Nanobody replacements against a Demequina Roadblock/LAMTOR2 domain-containing protein

Target sequence: MIARDRCAAFARELHEHPGVHRVIFAGADGLAHYDDARLEDRERGAAAAATLAGVAGLVAQSLGLDETEGSVIYGTSRQVITRAVSDDLLLVVLADAGEPGNGVYREVRRVSRAIADEGLTF

Starting nanobody (VHH) sequence: QVQLQESGGGLVQAGGSLRLSCAASGSLFGVIGMGWYRQAPGKQRELVAVIIVELKLYADSVKGRFTISRDNAKNTVYLQMDSLRPEDTAVYYCNALKGLLHLEAYWGQGTQVTVSS

In silico complex, binder last:
Amino acid sequence: MIARDRCAAFARELHEHPGVHRVIFAGADGLAHYDDARLEDRERGAAAAATLAGVAGLVAQSLGLDETEGSVIYGTSRQVITRAVSDDLLLVVLADAGEPGNGVYREVRRVSRAIADEGLTF
Amino acid sequence: QVQLQESGGGLVQAGGSLRLSCAASGSLFGVIGMGWYRQAPGKQRELVAVIIVELKLYADSVKGRFTISRDNAKNTVYLQMDSLRPEDTAVYYCNALKGLLHLEAYWGQGTQVTVSS
């Protein structure tokens, strides 16, 4: 499991993108490893995201997929981007929806791969 | 690697109750869901109940009669089966789904439940 200070560093990188509003690192068990929301808003974000990932896994199993990389919830003004960074850790990003060329999805994917690569090397 | 061991199956009269247990062992980090499936002779395996984090889902045919629960201290998932009917007769399998990135399914060996009229 990556350290919380590394999570904070990656969250700061993601927040350099102007459309990023919240970054969560959630365990598969639904516990927050890192969440940069205000304290009053934190209680259910990681659990909800892990629940979404678990249901997506059930769907993938039912439809014959053997790998999942993540899920996106498309809202009218915002989106929630989730990507697995390891078999027990999920990166969750709340961002502005549908801005052409803003690149937020690309940045989340890049960061998730960087985290996965760190886990493989150490 | 997850190993799953079911217990609690048997013969029961219609209207009776059984409680199935599934003890999980091995590497449990990354388990995203656990649940119960069943397979009657000549039929496809079907979902009965699943627990994912805080969410519990049930097949319509068992809703209100069956209850899934989890004891995290014992790494054990239970299926309480009440008001049993002959059509509940099947082999019941425990299932664990593991891996947010590399999805793997693990299955127990199954336990027979037979409901006599």

The site on this Roadblock/LAMTOR2 protein has two parts. One is a helix running through target A47 to Q61, rich in small residues such as A50, G54 and G57. The other is a neighboring patch of loops and strands that includes A28, D66 to E69, and A84 to L90. The starting binder lays I32 from CDR1, I52, V53 and L55 from CDR2, and L97 and L103 from CDR3 against the helix, while its residues 100 to 103 reach the neighboring patch.

Numbering is sequential along each chain, with no antibody scheme applied. All complexes here are computer models, so the binding outcomes are predicted rather than measured. Each candidate is compared with the parent sequence, the best design up to that point.

What happens with L55P+L97N?

Result: Predicted binding is sharply reduced. In the parent sequence, binder L55 rests on target T51, and binder L97 on target G57 and Q61. The candidate cannot be placed reliably, so its contacts are unknown. Losing two hydrophobic contacts with the helix is a plausible cause.

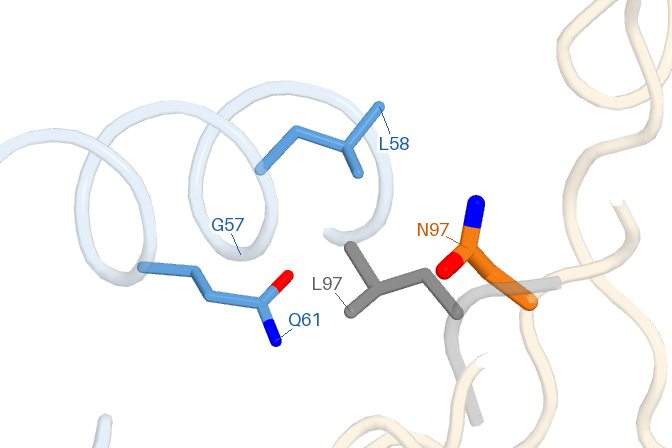
Binder L97N beside target G57, L58 and Q61, with the old side chain gray, the new one orange and target residues blue. Each close-up shows one of several predicted models, with close polar atoms joined by dashes; a bond that most other predictions lack is treated as absent in the text.

How does I32L in CDR1 fare?

Result: It comes out ahead in the prediction and becomes the parent sequence. Both side chains lie against target G54, where the absence of a side chain leaves the helix backbone exposed. Leucine branches farther from its backbone and may fit that surface more comfortably. The contacts do not explain the gain, however, and binder L101 even loses its packing against target D87.

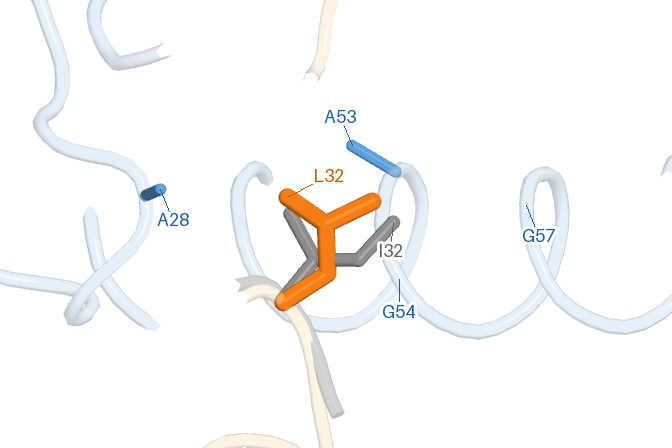
Binder I32L with target A28, A53, G54 and G57.

What does E54R+L101K do?

Result: Predicted binding is improved, and both replacements are carried forward. Binder position 54 has no lasting contact before or after. Binder K101 does what leucine did, touching target A84 and S86 and hydrogen bonding through its backbone to T68 and D87. Both replacements add net positive charge, which may suit a site bearing D66, E67, E69, D87 and D88, but neither can be credited separately.

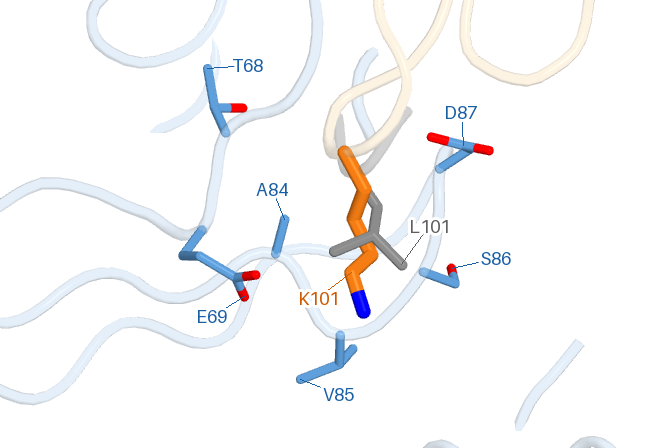
Binder L101K with target T68, E69 and A84 to D87.

Where does F29R+L97P+A105S land?

Result: It falls far behind in the prediction. Binder R29 turns a glancing contact with target D88 into a salt bridge, and position 105 still only brushes target Q61. Binder P97 gives up leucine's contact with target G57, while binder L100 and K101 lose backbone hydrogen bonds to the target. Proline may distort CDR3 by more than a salt bridge can repay.

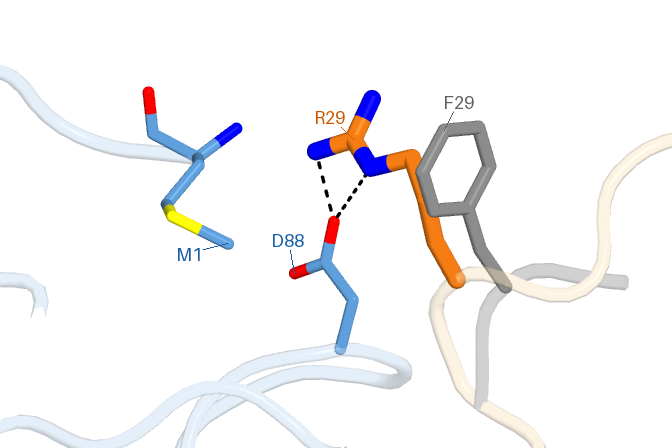
Binder F29R with target M1 and D88.

What is the effect of F29V+L103Y?

Result: Predicted binding drops steeply. Binder V29 sits more firmly against target D88 than phenylalanine does. Binder Y103 keeps the contact with target G57, reaches A60 and Q61, and hydrogen bonds to T68, but loses leucine's backbone-to-backbone hydrogen bond with D66. That bond may matter more than the added side-chain contacts.

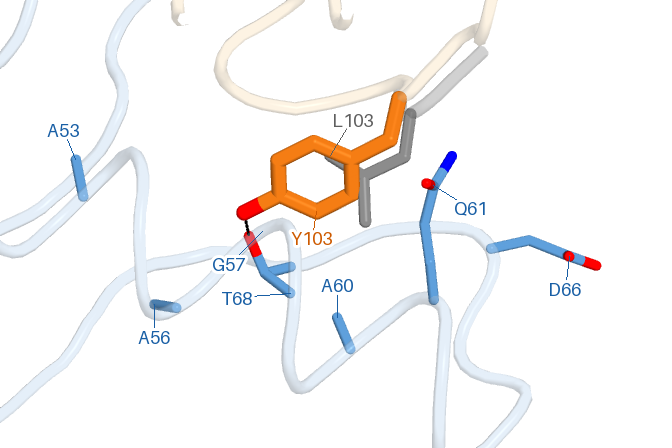
Binder L103Y with target G57, A60, Q61, D66 and T68.

How does G30Y+L32Y compare?

Result: The candidate comes out far behind in the prediction. Where glycine only grazes the target, binder Y30 lies against D87 and D88 and hydrogen bonds to D88. Binder Y32 stays on target G54. In CDR3, however, L97 leaves target G57, L100 loses its bond to target T68, and K101 leaves target A84. The added CDR1 bulk may nudge CDR3 out of place.

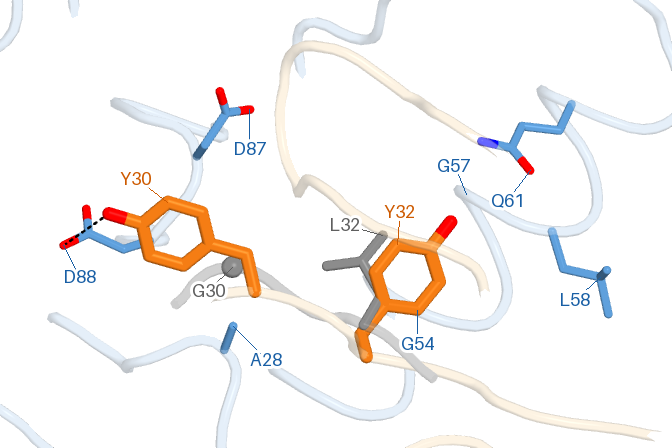
Binder G30Y+L32Y with target A28, G54, G57, D87 and D88.

What follows from L32W+L100R?

Result: Predicted binding is greatly reduced. Binder L100 normally nestles among target A28, D87, D88, L89 and L90. Arginine leaves this partly hydrophobic pocket for A84 and a backbone bond with T68, while binder W32 shifts from target G54 onto much of the vacated surface. Binder K101 also loses its hold on target T68, A84 and S86. Tryptophan apparently cannot compensate for the rearranged CDR3.

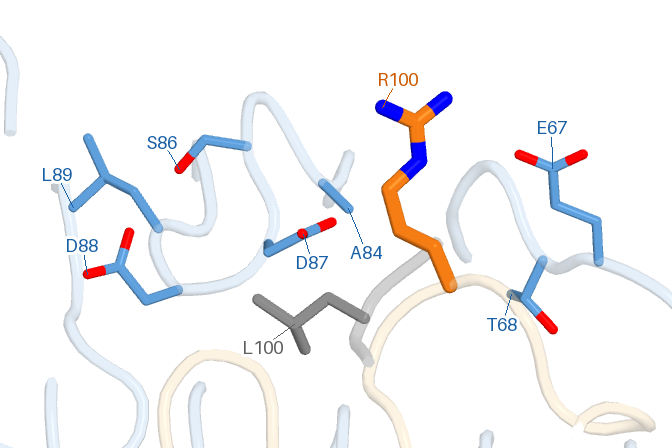
Binder L100R with target T68, A84, D87, D88 and L89.

What about L55Y+G99M+L103I?

Result: This one trails far behind in the prediction, and its modeled position is too uncertain to read. It alters binder L55, which touches target T51, and binder L103, which touches target G57 and D66. It also replaces a glycine that may help CDR3 turn near target D87. Any of these could be responsible.

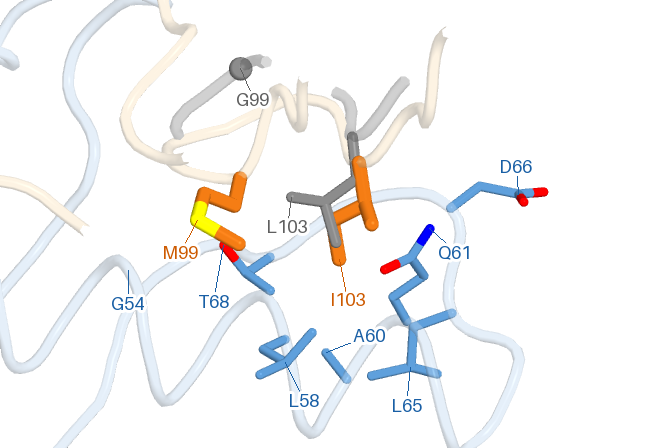
Binder G99M+L103I with target G54, L58, A60, Q61, D66 and T68.

What does L103Y do alone?

Result: Predicted binding is much reduced. Binder Y103 touches target G57, A60 and T68, and binder H102 gains a hydrogen bond to target E67, but the backbone bond to D66 again disappears. In this parent sequence, the larger ring seems to fit at the expense of backbone pairing.

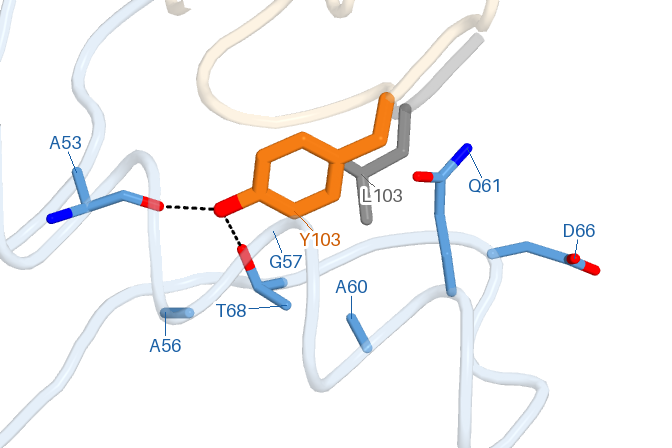
Binder L103Y with target A53, A56, G57, A60, D66 and T68.

How does F29Y+L32K+V53P turn out?

Result: The prediction puts it far behind, with no dependable placement on the target. Binder L32 and V53 ordinarily cover target G54 and A50, while F29 is peripheral. A charge against the nonpolar helix face or a proline in CDR2 could be costly, though no contacts are available to confirm either.

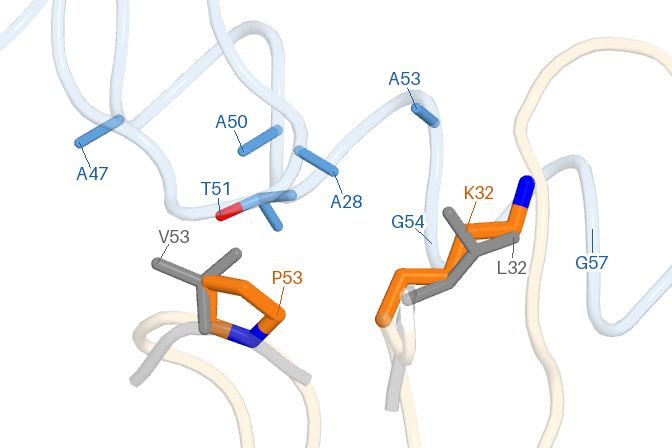
Binder L32K+V53P with target A28, A47, A50, T51 and G54.

What comes of V50S+K101T?

Result: Predicted binding falls a long way, and no trustworthy complex emerges. In the parent sequence, binder V50 only skims target L58, while binder K101 bonds to target T68 and D87. Serine may weaken the nanobody's own packing, and threonine removes a positive charge and may strain the loop.

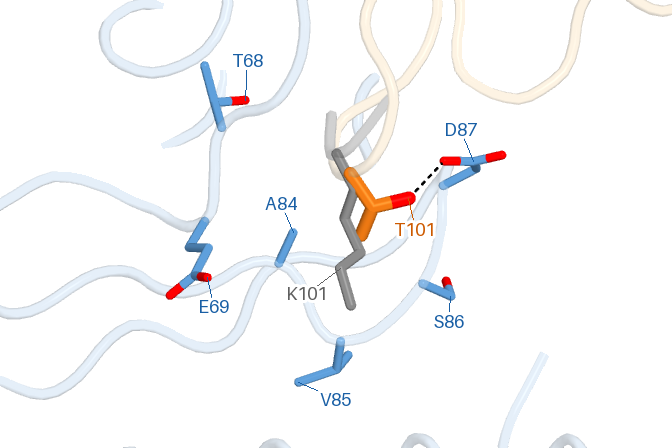
Binder K101T with target T68, E69, A84, S86 and D87.

What changes with L100A?

Result: Predicted binding is reduced. Binder A100 keeps backbone hydrogen bonds with target T68 and D87 but no longer reaches A28, D88, L89 or L90. Its neighbors K101 and H102 lose contacts too. This single replacement suggests that filling the pocket adds something the backbone bonds cannot supply.

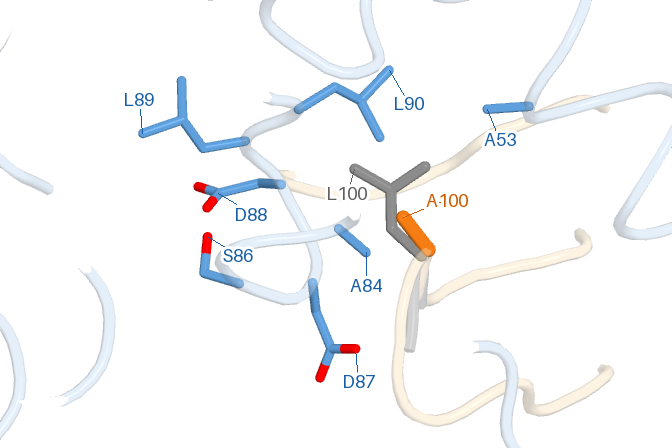
Binder L100A with target D87, D88, L89 and L90.

How does I52L+L103E perform?

Result: It finishes far behind in the prediction. Binder L52 retains the contacts with target G54 and V55. Binder E103 hydrogen bonds to target T68 but loses both the packing on G57 and the backbone bond with D66. A negative charge is probably also unwelcome beside target D66 and E67.

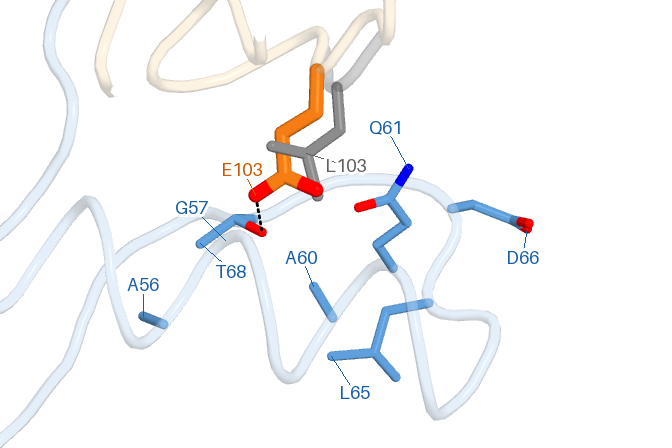
Binder L103E with target G57, A60, D66 and T68.

And what does L100N do?

Result: Predicted binding is severely reduced, and the model finds no convincing arrangement. Asparagine is close to leucine in size, but its polar amide is probably a poor match for target A28, L89 and L90. Since alanine costs less, polarity in this pocket may be worse than empty space.

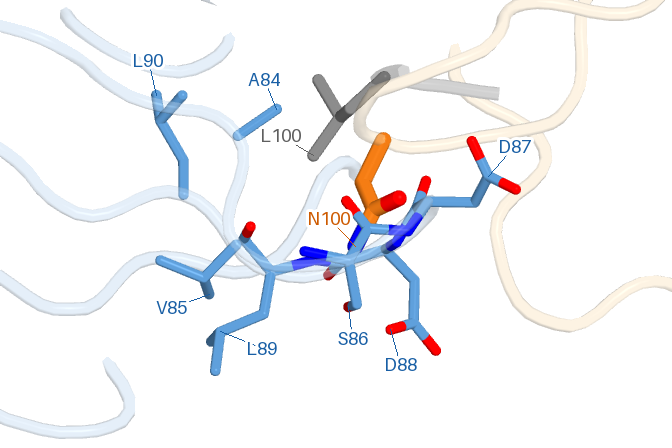
Binder L100N, laid onto the parent sequence's pose, with target A84 to L90.

Where does G30K+I52L+L103W stand?

Result: It is far behind in the prediction. Binder K30, previously a marginal glycine, forms a salt bridge with target D29, and binder L52 stays on the helix. Binder W103 spreads over target A60, Q61 and L65 to E67, bonding to the backbone of L65 and D66. Yet it loses G57 and the backbone-to-backbone pairing with D66, which the new contacts may not replace.

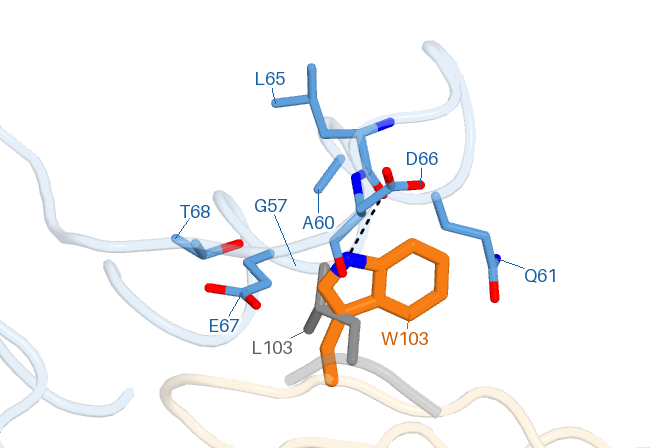
Binder L103W with target G57, A60, Q61 and L65 to T68.

What happens with G33S+L103Y+E104R?

Result: Predicted binding is improved, and all three replacements are kept. Binder Y103 now touches target G57, A60, D66, E67 and T68 while preserving the backbone bond with D66. Binder S33 comes just within reach of target L58, and R104, like the glutamate before it, makes no lasting contact. Binder I52 gains target L58 and binder K101 forms a salt bridge with target E69, although some other CDR3 contacts lapse.

Because tyrosine alone does poorly, S33, R104 or both appear to make the difference, perhaps by adjusting the loop or by adding positive charge near an acidic surface.

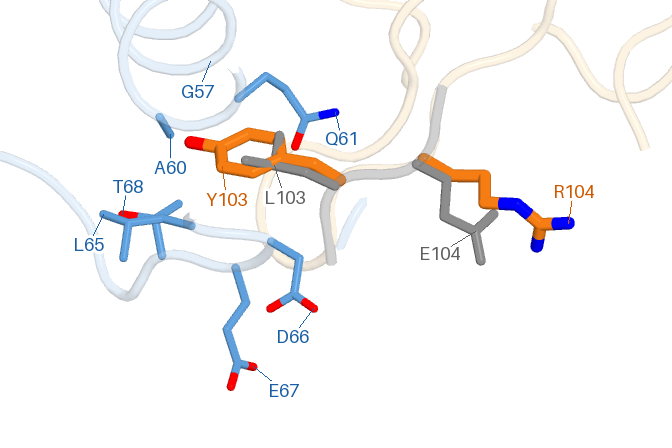
Binder L103Y+E104R with target G57, A60, D66, E67 and T68.

The best design overall carries I32L+G33S+E54R+L101K+L103Y+E104R. It comes out far ahead of the start in the prediction, with moderate confidence in its modeled interface.

Final sequence: QVQLQESGGGLVQAGGSLRLSCAASGSLFGVLSMGWYRQAPGKQRELVAVIIVRLKLYADSVKGRFTISRDNAKNTVYLQMDSLRPEDTAVYYCNALKGLKHYRAYWGQGTQVTVSS

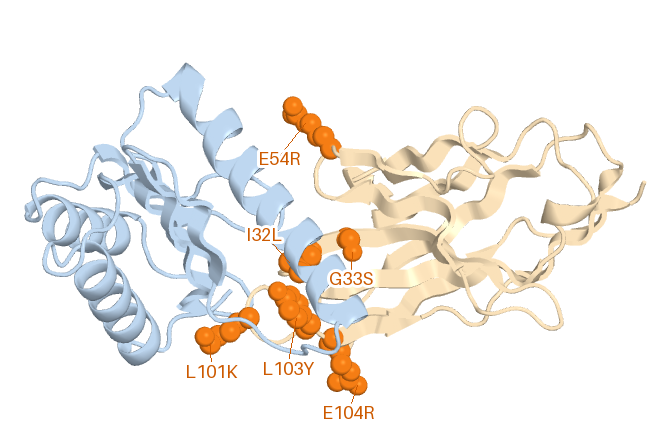
The whole final complex, with the target pale blue, the binder pale orange and side chains that differ from the start as orange spheres.

The predictions favor a binder that covers the target helix with hydrophobic side chains and pairs its CDR3 backbone with target D66, T68 and D87. Binder I52, V53, L55 and L97 provide the helix cover, and leucine is preferred to isoleucine at 32. Position 100 does best with leucine, reaching target A28, L89 and L90. Position 103 takes leucine, or tyrosine when accompanied by S33 and R104, with the D66 backbone bond intact in both cases. Positive residues at binder 54, 101 and 104 appear in favored combinations, though none is tested alone.

The predictions disfavor a small or polar residue at binder 100 and changes at 103 that break the D66 pairing. On the less direct evidence of combined replacements, they also disfavor prolines at 53, 55 or 97 and aromatic or charged residues at 32. New contacts that come with a displaced CDR3 backbone generally accompany weaker predicted binding.